Client: What surface does this nanobody cover on its target, the bacterial protein YjdM?
Target: MSNLPNCPKCNSEYTYEDGNLFVCPECAHEWTLESEPEHSEDTKIIKDAIGNVLNDGDSVTVIKDLKVKGTSSVVKIGTKVKKIRLVDGDHDIDCKIDGFGAMKLKSEFVKKV
Starting nanobody: QVQLQESGGGLVQPGGSLRLSCAASGSSFRILVAGWYRQAPGKQREQVATIYLEGDTDYADSVKGRFTISRDNAKNTVYLQMNSLKPEDTAVYYCNAFFLLPYGRFQESWGQGTQVTVSS

In silico complex, binder last:
Amino acid sequence: MSNLPNCPKCNSEYTYEDGNLFVCPECAHEWTLESEPEHSEDTKIIKDAIGNVLNDGDSVTVIKDLKVKGTSSVVKIGTKVKKIRLVDGDHDIDCKIDGFGAMKLKSEFVKKV
Amino acid sequence: QVQLQESGGGLVQPGGSLRLSCAASGSSFRILVAGWYRQAPGKQREQVATIYLEGDTDYADSVKGRFTISRDNAKNTVYLQMNSLKPEDTAVYYCNAFFLLPYGRFQESWGQGTQVTVSS
Repeated sequence: MSNLPNCPKCNSEYTYEDGNLFVCPECAHEWTLESEPEHSEDTKIIKDAIGNVLNDGDSVTVIKDLKVKGTSSVVKIGTKVKKIRLVDGDHDIDCKIDGFGAMKLKSEFVKKV
Repeated sequence: QVQLQESGGGLVQPGGSLRLSCAASGSSFRILVAGWYRQAPGKQREQVATIYLEGDTDYADSVKGRFTISRDNAKNTVYLQMNSLKPEDTAVYYCNAFFLLPYGRFQESWGQGTQVTVSS
């Protein structure tokens, strides 16, 4: 008898550990007991630096100077960024910033307005 | 801790004007972004106007051309000039600001609100 938790997605009893993950062989769901958000691959809950949920089309302000990789240019703290688009990946915000063009930002470095 | 104090609300006839003030007080801060929000009874709080660090502004469509947000950095005060007021502008108006503090810290503050009533 295993003390492993049931699958949170399909409630299967046949879950197993794989490293730091729990895995369900019935639905292939993987999770941890750490405070990872409950998660499906279709759910994109992205939050700003202080925990506000971001949505496509939101406006934000930059909360620190952000160096543009490969240049000497800097997006200054307090810069307005409109009409953001949320995307997958490490830099989870696509946007266009006047003077810099198309940019990717991290949601942890912005504040929803 | 930085605090915000609104003033300038009141009762006004349709077509009238009011000027709201939001004074920030505390030690060692910069206003990164500030704005005015409003909430009528039974409704969600909505954005009215926002002013950014370099003076850029945004307005809700319902107030464009009638309301003007401005800031006076020497007084750490944000203003909302409200002209051509309508009964639908009746709400509690809240000042909000996001501050940069020493050592890279941030603070968001809300005022306690000021009532604006536009009554025919």

Consultant: A patch of strands and loops where nonpolar side chains lie beside lysines. The structures and binding effects here all come from computation, not experiment. Numbering runs sequentially along each chain.

The target offers Ile50, Thr61, Ile63, Ile77, Gly78 and Val113 for close contact, and positive charge at Lys80, Lys82 and Lys111. All three of the binder's CDR loops reach this patch.

Client: Starting from that design, what does F98Y do in CDR3?

Consultant: Predicted affinity falls sharply. The binder's Phe98 lies against the target's Ile50, Ile63 and Lys111, while the tyrosine mutant cannot be placed reliably. Burying a hydroxyl in such greasy surroundings may be costly.

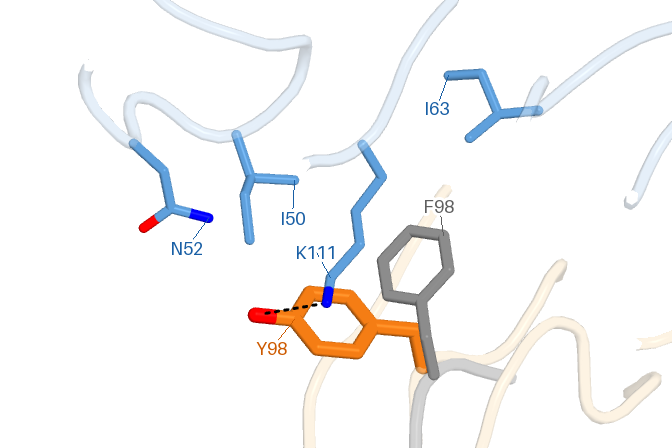
F98Y near Ile50, Ile63 and Lys111, with the old side chain gray, the new one orange and target residues blue. These views use one predicted model apiece and draw its polar contacts as dashes; the discussion ignores those that don't recur across predictions.

Client: And Y52K, in CDR2?

Consultant: It ranks far lower. The binder's Tyr52 covers the target's Thr61, Lys80 and Val113. Lysine leaves the binding mode uncertain, plausibly because it removes the ring and brings positive charge near Lys80.

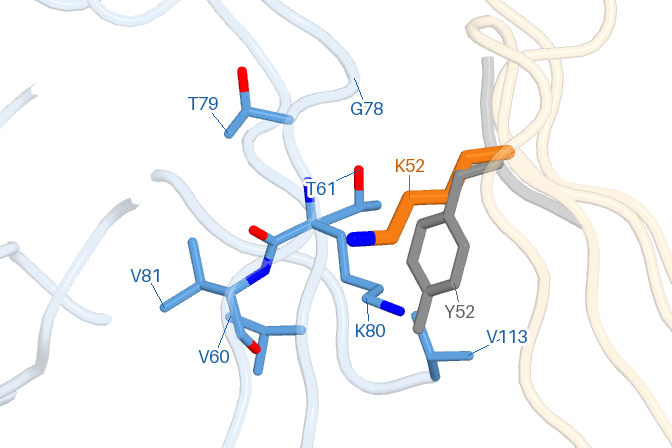
Y52K overlaid on the earlier pose, near the target's Thr61, Lys80 and Val113.

Client: What about Y52I+D56I?

Consultant: That mutant is a much poorer predicted binder, with no dependable placement. It gives up both the ring and the binder's Asp56, an acid touching the target's Lys80. Either swap could be responsible.

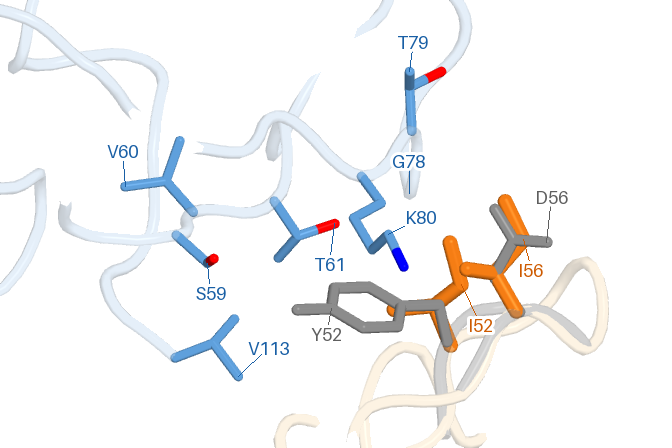
Y52I+D56I overlaid on the earlier pose, near the target's Thr61, Lys80 and Val113.

Client: How does Y52W fare?

Consultant: Predicted affinity rises, and this becomes the running best. Tryptophan keeps the tyrosine's partners and also reaches the target's Ser59 and Val60, while the binder's Leu100 meets Ile77. The broader ring seems to outweigh some losses: the binder's Val33 leaves Thr61, its Thr50 eases off Val113, and its Thr57 loses a backbone hydrogen bond to Lys80.

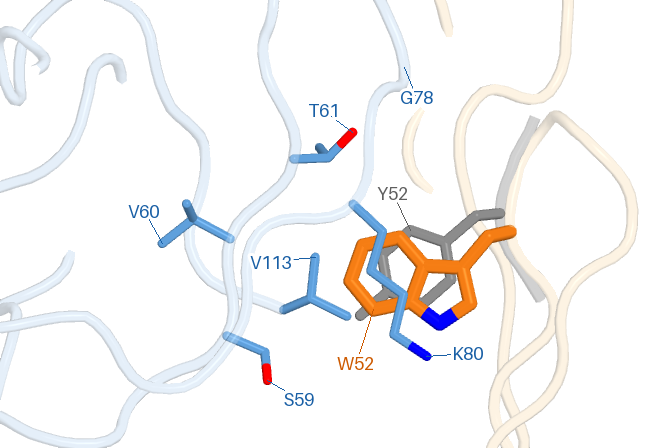
Y52W beside the target's Ser59, Val60, Thr61, Lys80 and Val113.

Client: With Trp52 carried forward, what does D56Q do?

Consultant: It is predicted to destabilize the complex severely. The binder's Asp56 now forms a salt bridge with the target's Lys80. Neutral glutamine cannot supply that charge pairing, which may be why no convincing pose emerges.

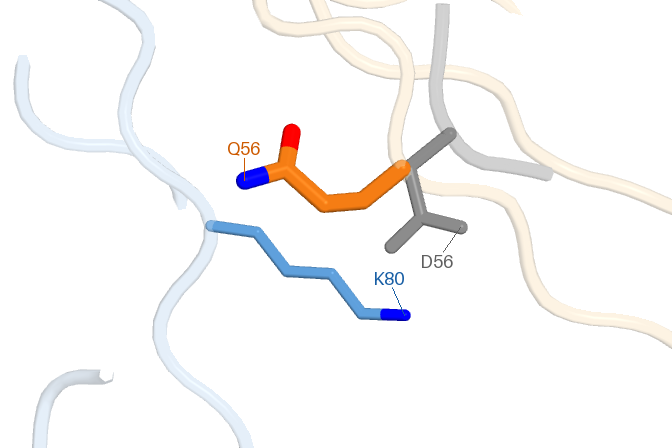
D56Q beside the target's Lys80.

Client: What about L32T, in CDR1?

Consultant: The mutant ranks far below the running best and has no well-defined pose. The binder's Leu32 rests on the target's Ile77, and threonine is probably too short and polar to replace it.

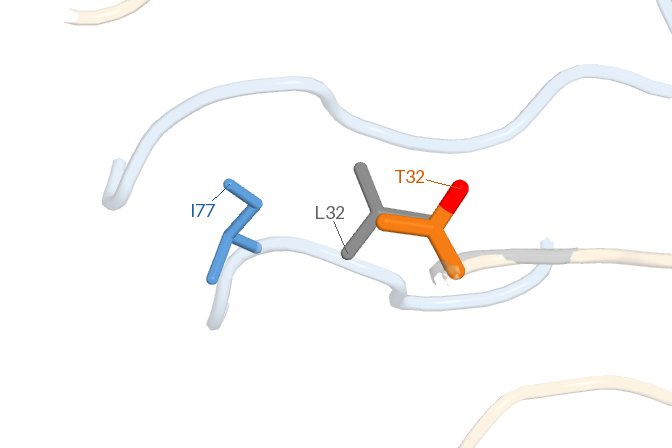
L32T overlaid on the earlier pose, near the target's Ile77.

Client: And F106M, in CDR3?

Consultant: It is expected to be a weaker binder. Methionine touches the target's Ile63 just as phenylalanine does, so the contacts alone don't explain the drop. A rigid ring may fit there more snugly than a flexible chain.

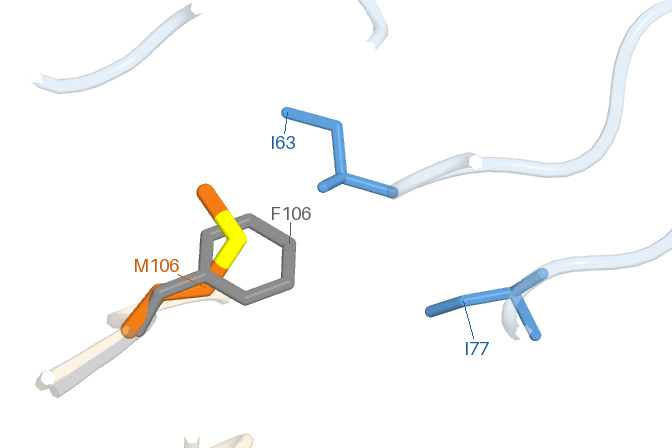
F106M near the target's Ile63 and Ile77.

Client: What happens with L32R?

Consultant: Predicted affinity drops steeply, and the binder's position becomes unclear. Arginine has ample length, but its charged tip is probably a poor substitute for leucine against the target's nonpolar Ile77.

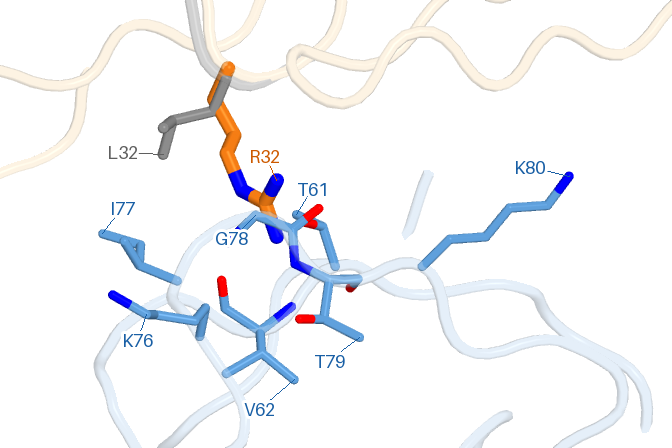
L32R overlaid on the earlier pose, near the target's Ile77, Gly78 and Lys80.

Client: How about E108V, in CDR3?

Consultant: That makes a far poorer predicted binder. The binder's Glu108 forms a salt bridge with the target's Lys111, which valine cannot do. The mutant has no reliable pose, suggesting that this pairing helps anchor the loop.

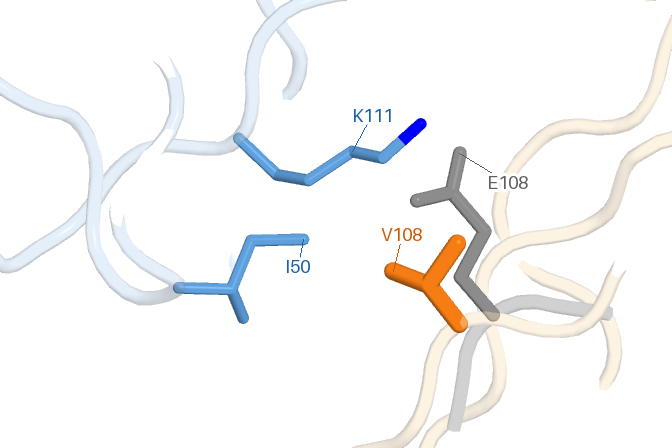
E108V near the target's Ile50 and Lys111.

Client: What does W52R give?

Consultant: It ranks much lower, with an uncertain binding mode. Tryptophan spans the target's surface from Ser59, Val60 and Thr61 to Lys80 and Val113. Arginine is large too, but it lacks the ring and may be repelled by Lys80.

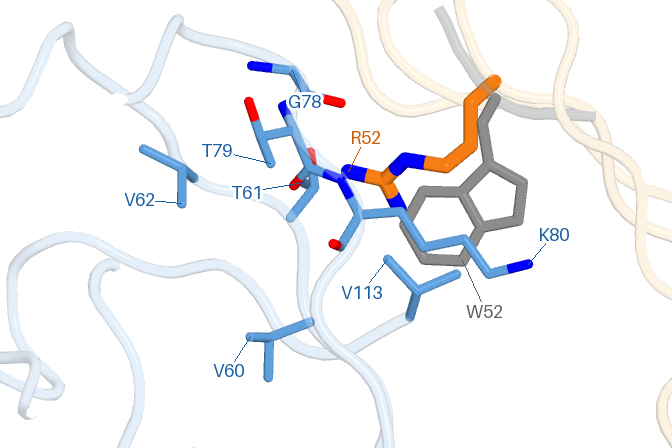
W52R overlaid on the earlier pose, near the target's Val60, Thr61, Lys80 and Val113.

Client: And W52L?

Consultant: A much weaker binder is expected, again without a trustworthy pose. Leucine is uncharged and greasy, so nonpolar character alone seems insufficient. The site appears to need a broad, flat side chain.

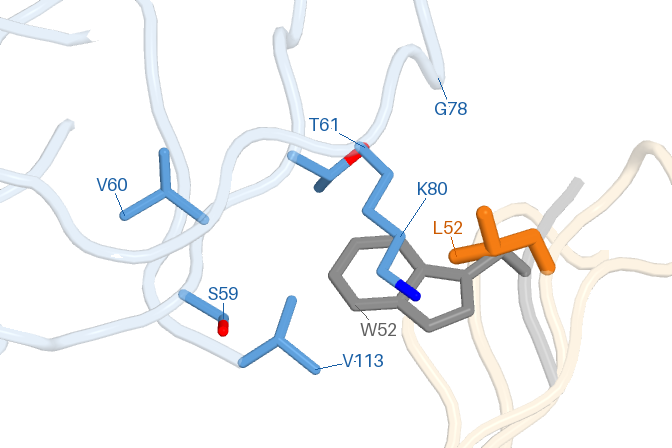
W52L overlaid on the earlier pose, near the target's Val60, Thr61, Lys80 and Val113.

Client: What about T50L+E108D, in CDR2 and CDR3?

Consultant: The pair is predicted to stabilize the complex, and both swaps join the running best. The binder's Thr50 only grazes the target's Val113, whereas leucine sits against it. Asp108 keeps the salt bridge to Lys111 and adds close contact with that lysine and the target's Ile50. The binder's Phe98 gains Thr61, while Trp52 loses Ser59. Snugger contact may explain the gain, but neither swap can be credited alone.

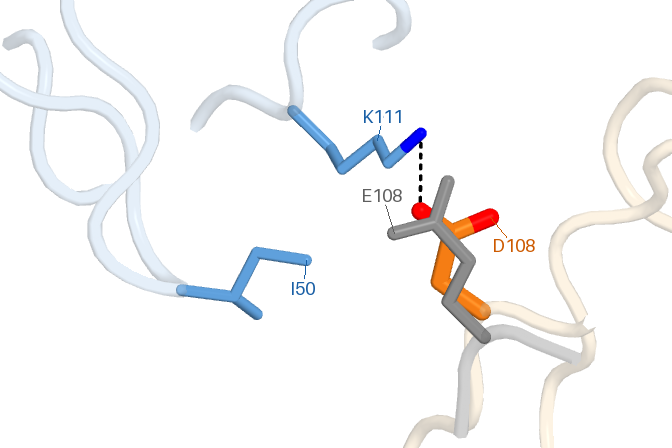
E108D near the target's Ile50 and Lys111.

Client: On that background, how does W52Q do?

Consultant: Predicted affinity falls a long way, and the mutant cannot be positioned with confidence. Glutamine is narrow and polar, and presumably cannot cover the target's Val60, Thr61, Lys80 and Val113 as tryptophan does.

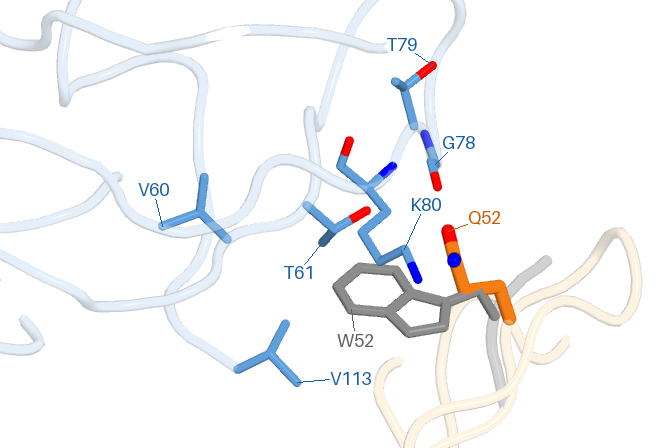
W52Q overlaid on the earlier pose, near the target's Val60, Thr61, Lys80 and Val113.

Client: And G104D, in CDR3?

Consultant: It ranks higher and becomes the running best. Neither glycine nor aspartate makes lasting contact with the target, so the contacts don't explain this. Aspartate might restrict the loop's shape or add long-range attraction to the lysines, but that is conjecture.

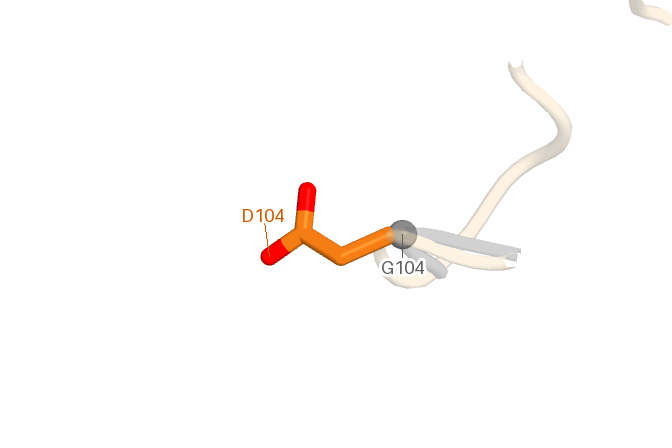
G104D, with no target residue close enough to be drawn.

Client: With Asp104 kept, what does D58E do in CDR2?

Consultant: It is a far poorer predicted binder. Glutamate retains the aspartate's salt bridges to the target's Lys80 and Lys82, and even leans against Lys82, so lost contacts are not the explanation. Perhaps the longer chain fits the spacing awkwardly.

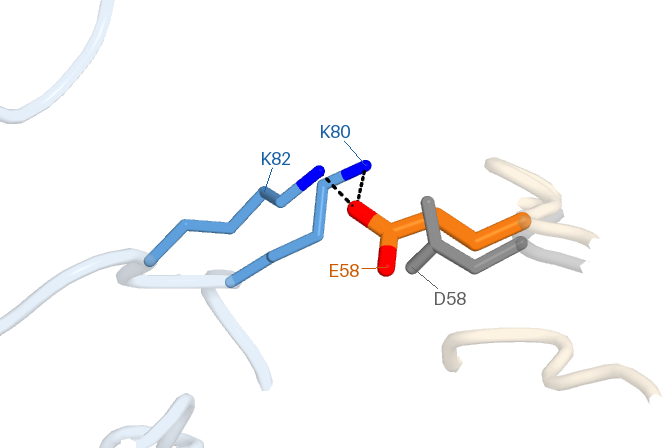
D58E beside the target's Lys80 and Lys82.

Client: What does F98Y do in the current design?

Consultant: Predicted affinity falls. Phenylalanine touches the target's Thr61, Ile63 and Lys111, but tyrosine keeps only Lys111. The binder's Asp108 also loses its snug fit against that lysine, though Phe106 gains Ile77. The hydroxyl seems unwelcome in both backgrounds.

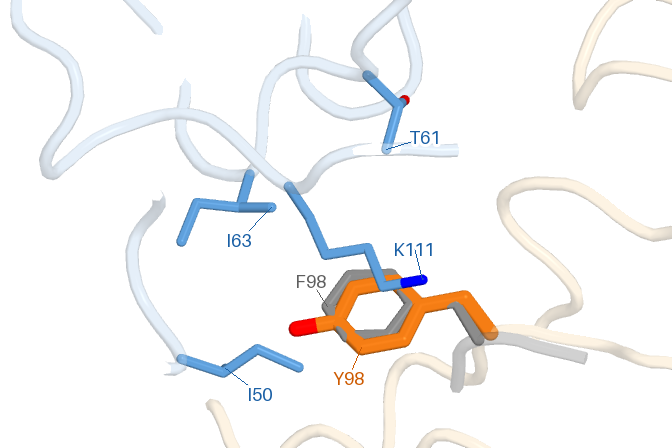
F98Y near the target's Ile50, Thr61, Ile63 and Lys111.

Client: How about V33L, in CDR1?

Consultant: This mutant ranks lower. Both side chains touch the target's Val113. The binder's Leu53 gains Ile77, but its Phe98 loses Thr61, so the extra bulk may nudge neighbors out of place.

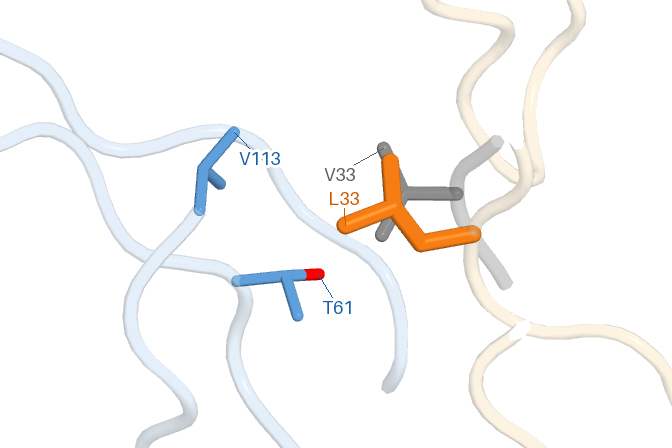
V33L near the target's Thr61 and Val113.

Client: And W52Y?

Consultant: It is expected to be a weaker binder. Tyrosine keeps the target's Thr61, Lys80 and Val113 but misses Val60. The binder's Val33 regains Thr61, Thr57 recovers its hydrogen bond to Lys80, and Leu53 reaches Ile77. Meanwhile Phe98 leaves Thr61 and Asp108 sits less closely against Lys111. The larger ring again appears the better fit.

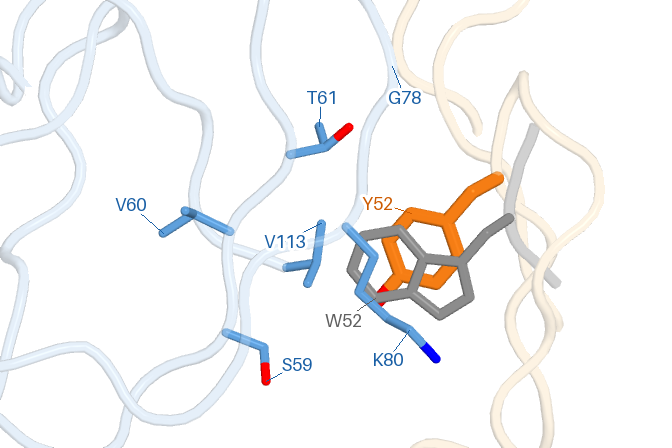
W52Y near the target's Val60, Thr61, Lys80 and Val113.

Client: What happens with L32E?

Consultant: It is predicted to destabilize the complex greatly. Leucine lies against the target's Ile77, whereas glutamate touches Gly78 instead. The binder's Trp52 loses Val60 and its Leu53 loses Gly78. New hydrogen bonds, from the binder's Gln47 to the Val113 backbone and from its Asn96 to Lys111, apparently cannot make up for the lost nonpolar contact.

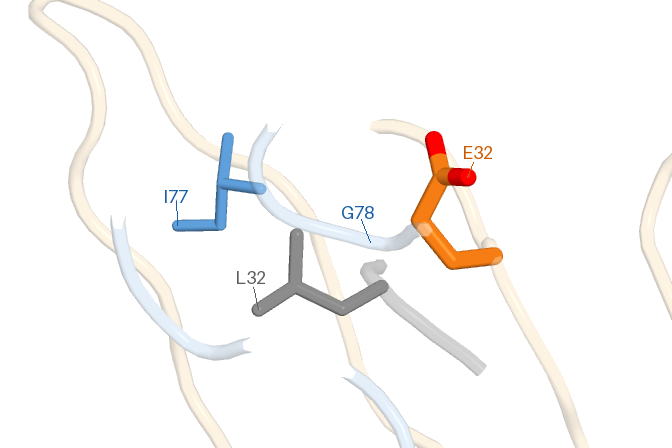
L32E near the target's Ile77 and Gly78.

Client: Which design is best overall?

Consultant: The one carrying T50L+Y52W+G104D+E108D. It ranks far higher than the start, and its predicted interface is moderately confident.
Final nanobody: QVQLQESGGGLVQPGGSLRLSCAASGSSFRILVAGWYRQAPGKQREQVALIWLEGDTDYADSVKGRFTISRDNAKNTVYLQMNSLKPEDTAVYYCNAFFLLPYDRFQDSWGQGTQVTVSS

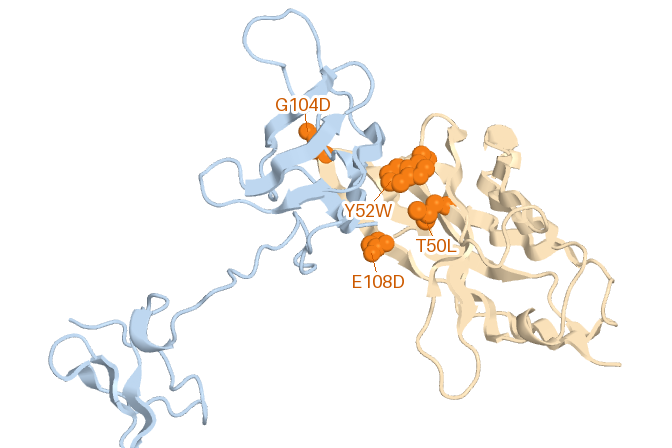
The final complex, with the target pale blue, the binder pale orange and side chains that differ from the start as orange spheres.

Client: So what does this target want from a binder?

Consultant: The predictions favor close nonpolar contact with acids placed at the lysines. They prefer a large aromatic at binder position 52, tryptophan above tyrosine, over the target's Val60, Thr61, Lys80 and Val113. They also favor the binder's Leu32 against Ile77, compact Val33 against Val113, and Phe98 and Phe106 against Ile63.

For charge, they favor the binder's Asp56 at Lys80, Asp58 at Lys80 and Lys82, and an acid at 108 facing Lys111. The binder's Leu50 and Asp108 are supported only as a pair, and Asp104 helps for no clear reason.

They argue against nonaromatic side chains at 52, polar or charged ones at 32, a hydroxyl at 98, extra bulk at 33 and methionine at 106. They also disfavor removing the charge at 56 or 108, or lengthening the acid at 58.